The target is the His-Xaa-Ser system protein HxsD from Burkholderiales: MTVTTLKFDAAIYSVLAIEKGCYRLSDVLSSVIAKDGNDFLVEITFLGKGKTTEGMDATLARLKNEILDQNLREKIKVETAATRNLILAYAFSRTGLISNDSAKVHE

The starting binder is a nanobody (VHH) of 122 residues: QVQLQESGGGSVQAGGSLKLSCAASGRTSGIRSMGWFRQAPGQDREFVATIIEDYEMKYADSVKGRFTISRDNAKNTGYLQMNSLKPEDTAVYYCAAGLGDAGDSEGEYDYWGQGTQVTVSS

Predicted structure:
Amino acid sequence: MTVTTLKFDAAIYSVLAIEKGCYRLSDVLSSVIAKDGNDFLVEITFLGKGKTTEGMDATLARLKNEILDQNLREKIKVETAATRNLILAYAFSRTGLISNDSAKVHE
Amino acid sequence: QVQLQESGGGSVQAGGSLKLSCAASGRTSGIRSMGWFRQAPGQDREFVATIIEDYEMKYADSVKGRFTISRDNAKNTGYLQMNSLKPEDTAVYYCAAGLGDAGDSEGEYDYWGQGTQVTVSS
């Protein structure tokens, strides 16, 4: 019997993204996450259908993809927040100017 | 092709530590997996550990918590840190390399080293 551990660079991946990925797959795995230096180590215990050889490989592939997706979603939120805040600030500024001109919203 | 050379074997008393190295030479850019197997006299060769790229590691239950596999891709070298060694760990240790994601089956590996002896005395 073998024990599987995944390593994620803590400078690239957040623990939150890893936790969300593992949670999404909690029907087929459980995990223990530890930080070791500049890395997160994720020890995987396969459950149910995930225990077969094909199931373990499929579950690991799903987990890696889900963690990548969650981490990307977090980066997109951070990167777009400033742009979104600038867009809202600009819109609020125009609404302030447009409040001299405020009836257009209802038209 | 690829040639693998093990080093770091030797004799140590129970409870001691050794670090094995596996240096890959030749066309090493296609190596995805590096693994370690061992064979004691009169026994079948058994899986010890493997690392796929630098981020997915698998260990035999018998070595979990005592052995740590790693690799340095810039040096094309894999490592097996062996702590809390027991007489049962006495074996010839073989490094293996796979062009794909290789796990605990010998057939998944494309290249093999010649082995290094590890002897753990009580």

The site centers on the target's N-terminal strand, T2 to F8, along with M1, the strand residues L41 and E43, and a helix bearing D57, L60 and K64. The binder's CDR2 runs beside the N-terminal strand, with Y55, M57 and Y59 making backbone-to-backbone hydrogen bonds to target K7, T5 and V3, respectively. Residues are numbered sequentially along each chain, not by an antibody scheme, and both chains have a K64.

Every structure and outcome described here comes from computation, not from measurement. Each variant is compared with the parent, the best design up to that point.

## Variant 1: Y59F

Y59F removes the hydroxyl from a CDR2 tyrosine that meets target V3 through a backbone hydrogen bond. The edit is computed to be neutral, and the parent stays. F59 makes the same bond, which suggests that the hydroxyl adds little to the interface.

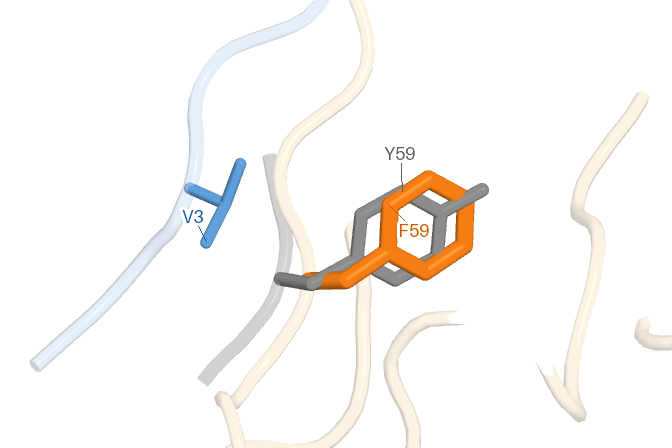
Y59F beside target V3, with the old side chain in gray, the new one in orange and the target in blue. Dashes in these pictures mark polar contacts in a single prediction; the text counts only contacts that most of the models share.

## Variant 2: K58E

K58E reverses the charge of a CDR2 lysine that rests against target T4. The variant is inferior by the score and is dropped. Its placement on the target is too uncertain for contacts to be read. Repulsion from the nearby target D57 is one possible cause, and loss of the lysine's packing is another.

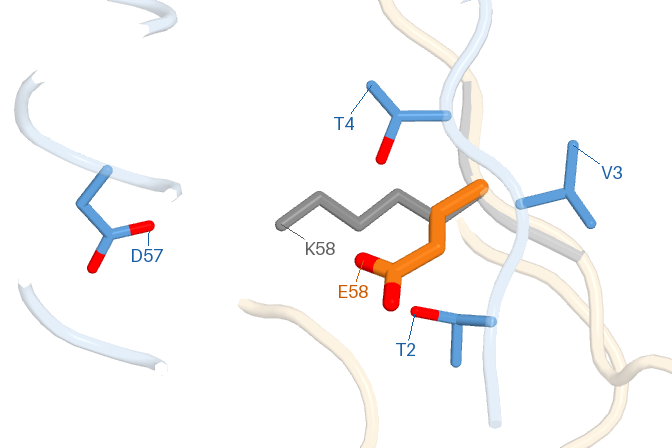
K58E laid onto the parent's pose, with target T2, V3, T4 and D57.

## Variant 3: Y55W, Y59T and D104P

Y55W enlarges a CDR2 residue that lies against target K7 and bonds to its backbone. Y59T shrinks the residue paired with target V3, and D104P replaces a CDR3 aspartate that touches target T2. Together the edits are computed to be strongly favorable, and all three pass into the new parent.

W55 keeps the backbone bond and now packs against target L6, F8 and K64 as well as K7. T59 and P104 retain their predecessors' contacts. The broad indole ring, bridging strand and helix, is a plausible source of the gain, but this variant cannot divide the credit among its edits.

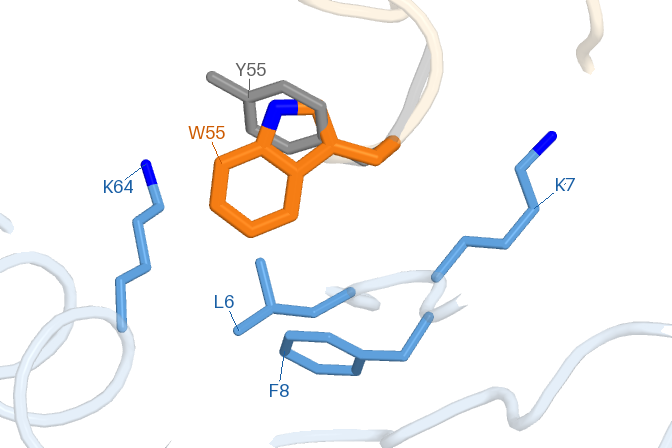
Y55W with target L6, K7, F8 and K64.

## Variant 4: D101N

D101N takes the charge off a CDR3 aspartate that has no consistent contact with the target. By the score the variant is level with the parent, so it is not kept. N101 finds no lasting partner either. Elsewhere, binder M57 gains contact with target K7, while binder W55 loses contact with target L6. In this setting the charge seems to matter little.

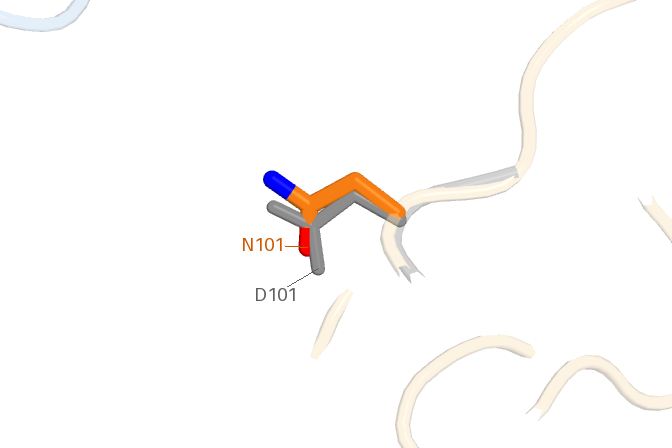
D101N, with no target residue near enough to be drawn.

## Variant 5: E56I

E56I puts a branched hydrocarbon in place of a CDR2 glutamate that packs against target L6 and forms a salt bridge with target K64. The result is superior by the score and becomes the parent.

I56 gives up the salt bridge but reaches both L6 and L60 of the target. Binder M57 gains packing against target K7 as W55 loses it, and binder K58 loses a hydrogen bond to target T4. The two leucines probably favor a nonpolar neighbor. A salt bridge can be worth less than it appears, because both charges must shed some water to form it.

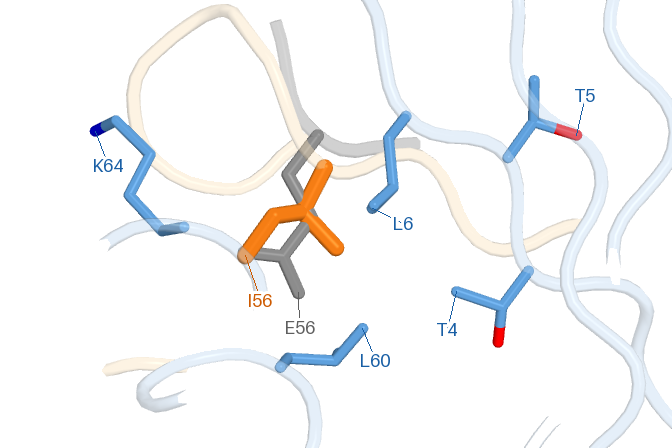
E56I with target T4, T5, L6, L60 and K64.

## Variant 6: W55F

In the parent, W55 lies against target L6, F8 and K64 and bonds to the backbone of target K7. W55F substitutes a smaller aromatic ring. This is computed to be unfavorable, and tryptophan stays.

F55 keeps all those contacts and also packs against K7, while binder D54 trades its backbone hydrogen bond to target K7 for a salt bridge. The contacts alone do not explain the loss, though a single ring may cover the same residues less fully than indole does.

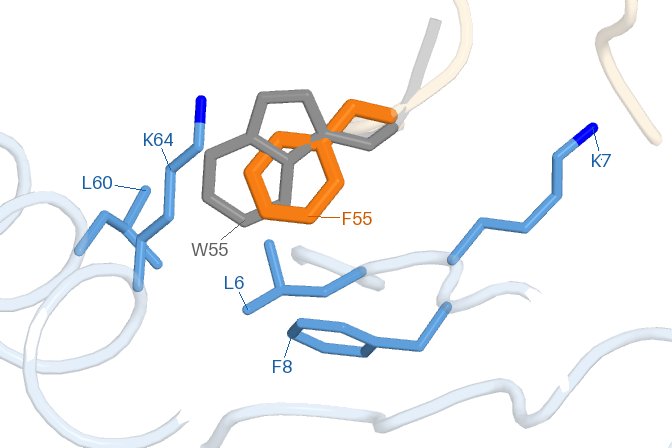
W55F among target L6, K7, F8, L60 and K64.

## Variant 7: W55Q

W55Q places a flexible, polar amide where the indole meets target L6, F8 and K64. The variant is inferior by the score and is set aside. Q55 holds only the backbone bond to target K7, and binder D54 gains a salt bridge to that lysine. The lost ring packing is the likely cost, and the new charge pair apparently does not repay it.

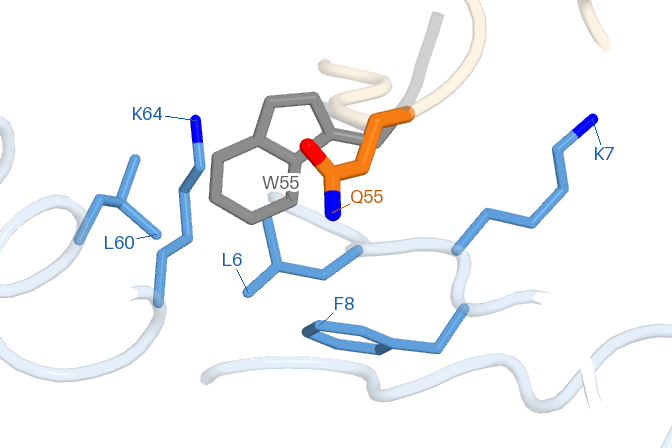
W55Q with target L6, K7, F8, L60 and K64.

## Variant 8: M57Q

Binder M57 pairs with the backbone of target T5 and lays its side chain across T5 and K7. M57Q offers a polar side chain of similar length. The edit is computed to be strongly unfavorable, so methionine remains.

Q57 preserves both interactions with T5 but no longer packs against K7. Methionine probably suits the hydrocarbon portion of that lysine, whereas an amide prefers to stay hydrated. Even polar target residues can present a largely nonpolar surface.

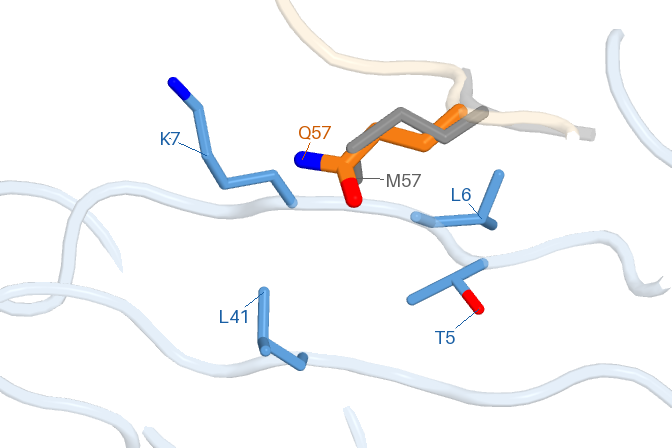
M57Q with target T5, L6, K7 and L41.

## Variant 9: W55L

W55L keeps position 55 hydrophobic but removes the rings that touch target L6, F8 and K64. By the score this variant is far inferior, and the parent is unchanged.

L55 retains just the backbone bond to target K7, and the salt bridge from binder D54 to K7 appears again. Leucine seems to lack the reach and flat shape that this surface takes. Since the polar glutamine costs less, hydrophobicity alone cannot account for the preferences here.

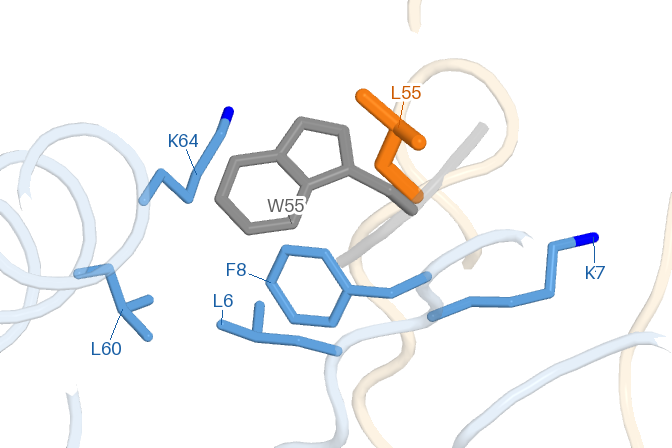
W55L beside target L6, K7, F8, L60 and K64.

## Variant 10: D101N

D101N is now made in the parent carrying I56, where D101 still has no stable partner on the target. This time the edit is computed to be favorable, and it is carried forward.

N101 only grazes target D57, and binder D54 loses its backbone hydrogen bond to target K7. Removing a negative charge near D57 may ease repulsion, but so faint a contact does not settle the reason. Comparison with variant 4 shows that one edit can fare differently in different parents.

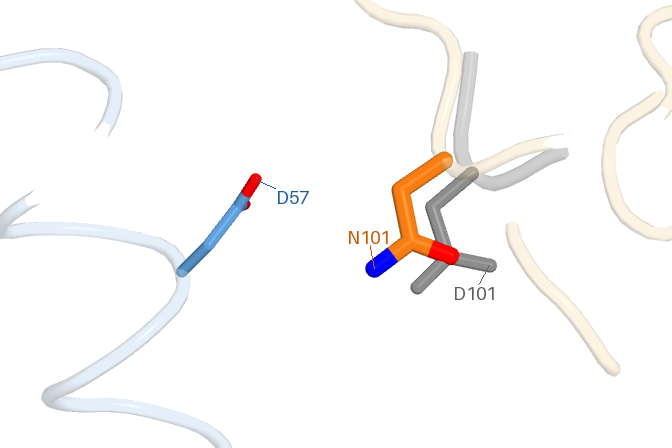
D101N with target D57.

## Variant 11: T59S

T59S removes a methyl group from the threonine whose backbone pairs with target V3. The score is essentially unchanged, and the parent keeps T59. Serine makes the same hydrogen bond, as expected if this position works mainly through its backbone.

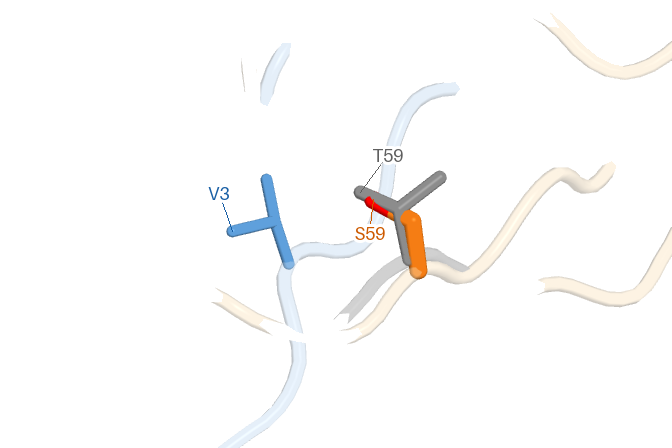
T59S beside target V3.

## Variant 12: P104S

P104S exchanges the rigid CDR3 proline, which sits against target T2, for a small polar residue. The exchange is computed to be neutral and is not adopted. S104 merely brushes T2, so neither close packing there nor the stiffness of proline appears essential in this parent.

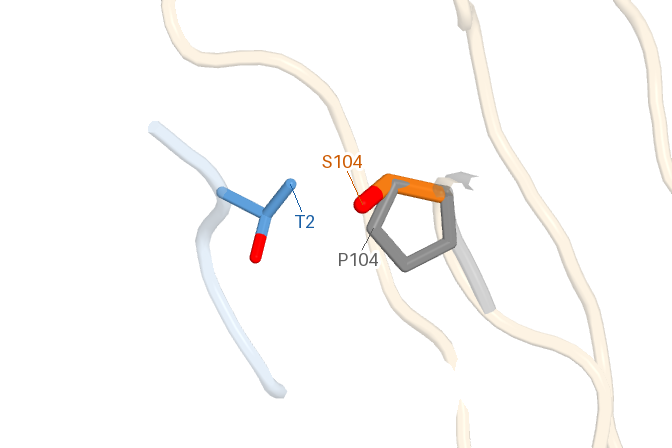
P104S beside target T2.

## Variant 13: W55L

W55L is repeated in the parent carrying N101, where the tryptophan still contacts target L6, F8 and K64. The variant is again far inferior by the score and is discarded. As before, L55 keeps only the backbone bond to target K7, and binder D54 gains a salt bridge with that residue. The CDR3 edit evidently does not relieve the dependence on the indole.

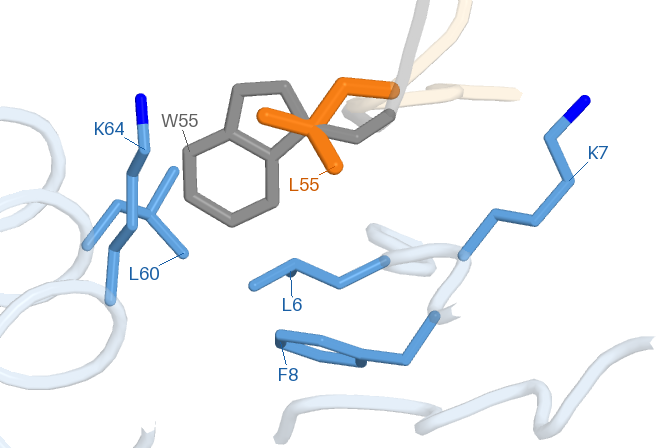
W55L with target L6, K7, F8, L60 and K64.

## Variant 14: W55P, K58R and N101Y

W55P replaces the tryptophan that bonds to target K7 and packs against L6, F8 and K64. K58R alters the lysine lying on target T4, and N101Y enlarges the residue that skims target D57. The combination is computed to be strongly unfavorable, and none of it is kept.

The prediction yields no reliable arrangement of the complex. Proline is a reasonable suspect, since it lacks both the indole and the backbone NH used in strand pairing, but either of the other edits could contribute.

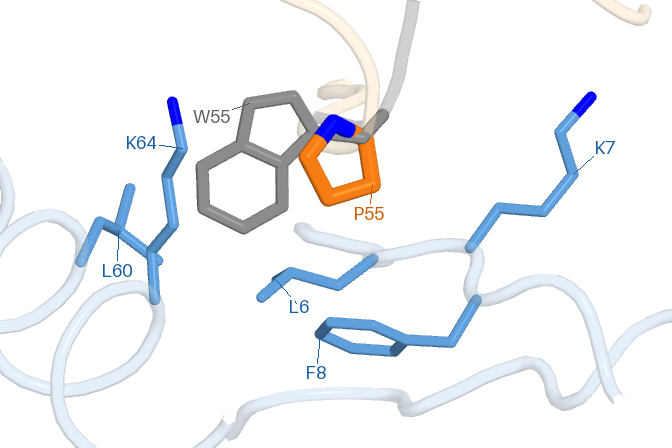
W55P with target L6, K7, F8, L60 and K64.

## Variant 15: W55E

W55E introduces a negative charge where the indole lies against target L6, F8 and the positively charged K64. The score marks this variant as far inferior, and W55 is retained.

E55 keeps the backbone bond to target K7 and forms a salt bridge with target K64, while binder D54 forms another with K7. However, the ring packing is gone, and binder I56 loses contact with target L60. Charge pairs seem a poor substitute for nonpolar coverage of this patch, in keeping with the result of E56I.

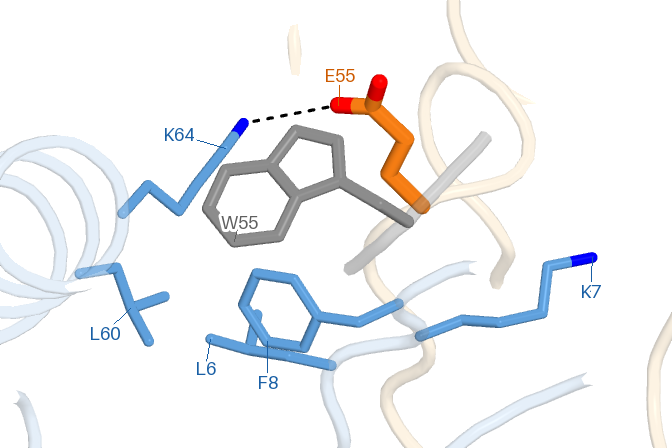
W55E among target L6, K7, F8, L60 and K64.

## Variant 16: T59N

T59N puts an amide side chain on the residue paired with target V3. The edit is computed to make no appreciable difference, and the parent stands. N59 forms the same backbone bond as tyrosine, phenylalanine, threonine and serine do, which probably explains the tolerance of this position.

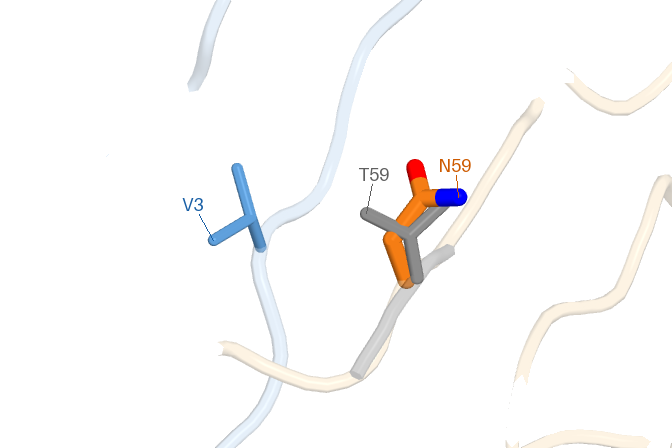
T59N beside target V3.

## The final design and what the target wants

The best design is variant 10, with this sequence: QVQLQESGGGSVQAGGSLKLSCAASGRTSGIRSMGWFRQAPGQDREFVATIIEDWIMKTADSVKGRFTISRDNAKNTGYLQMNSLKPEDTAVYYCAAGLGNAGPSEGEYDYWGQGTQVTVSS

It carries Y55W, E56I, Y59T, D101N and D104P. It is far superior to the starting nanobody by the score, and its interface is predicted with confidence.

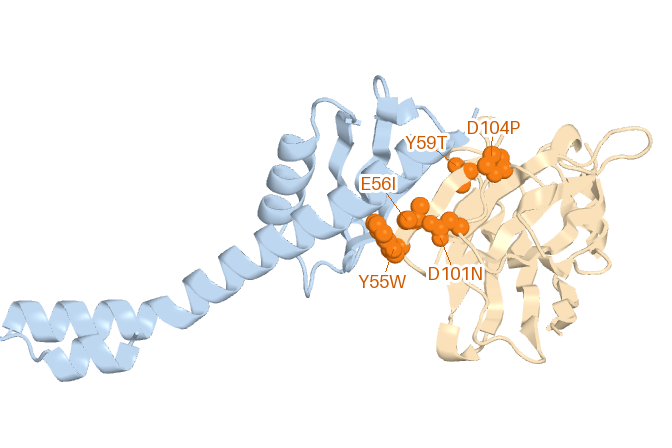
The final complex, with the target in pale blue, the binder in pale orange and side chains that differ from the start as orange spheres.

The predictions favor a binder that pairs its backbone with the N-terminal stretch of HxsD, through binder positions 55, 57, 59 and 61 opposite target K7, T5, V3 and M1. The framework adds contacts that no edit tests: binder F47 touches target T2, and binder K64 packs against target V3 and forms a salt bridge with target E43.

The clearest side-chain preferences lie at three consecutive CDR2 positions. The predictions favor tryptophan at 55 against target L6, F8 and K64, a nonpolar residue such as isoleucine at 56 against target L6 and L60, and methionine at 57 across target T5 and K7. Lysine is preferred to glutamate at binder position 58, and asparagine to aspartate at 101 once I56 is present. Position 59 tolerates varied side chains, and 104 accepts proline or serine.

The changes to avoid, by these predictions, are a smaller side chain at 55, glutamine at 57, a negative charge at 58, and any trade of nonpolar packing for a salt bridge to target K64.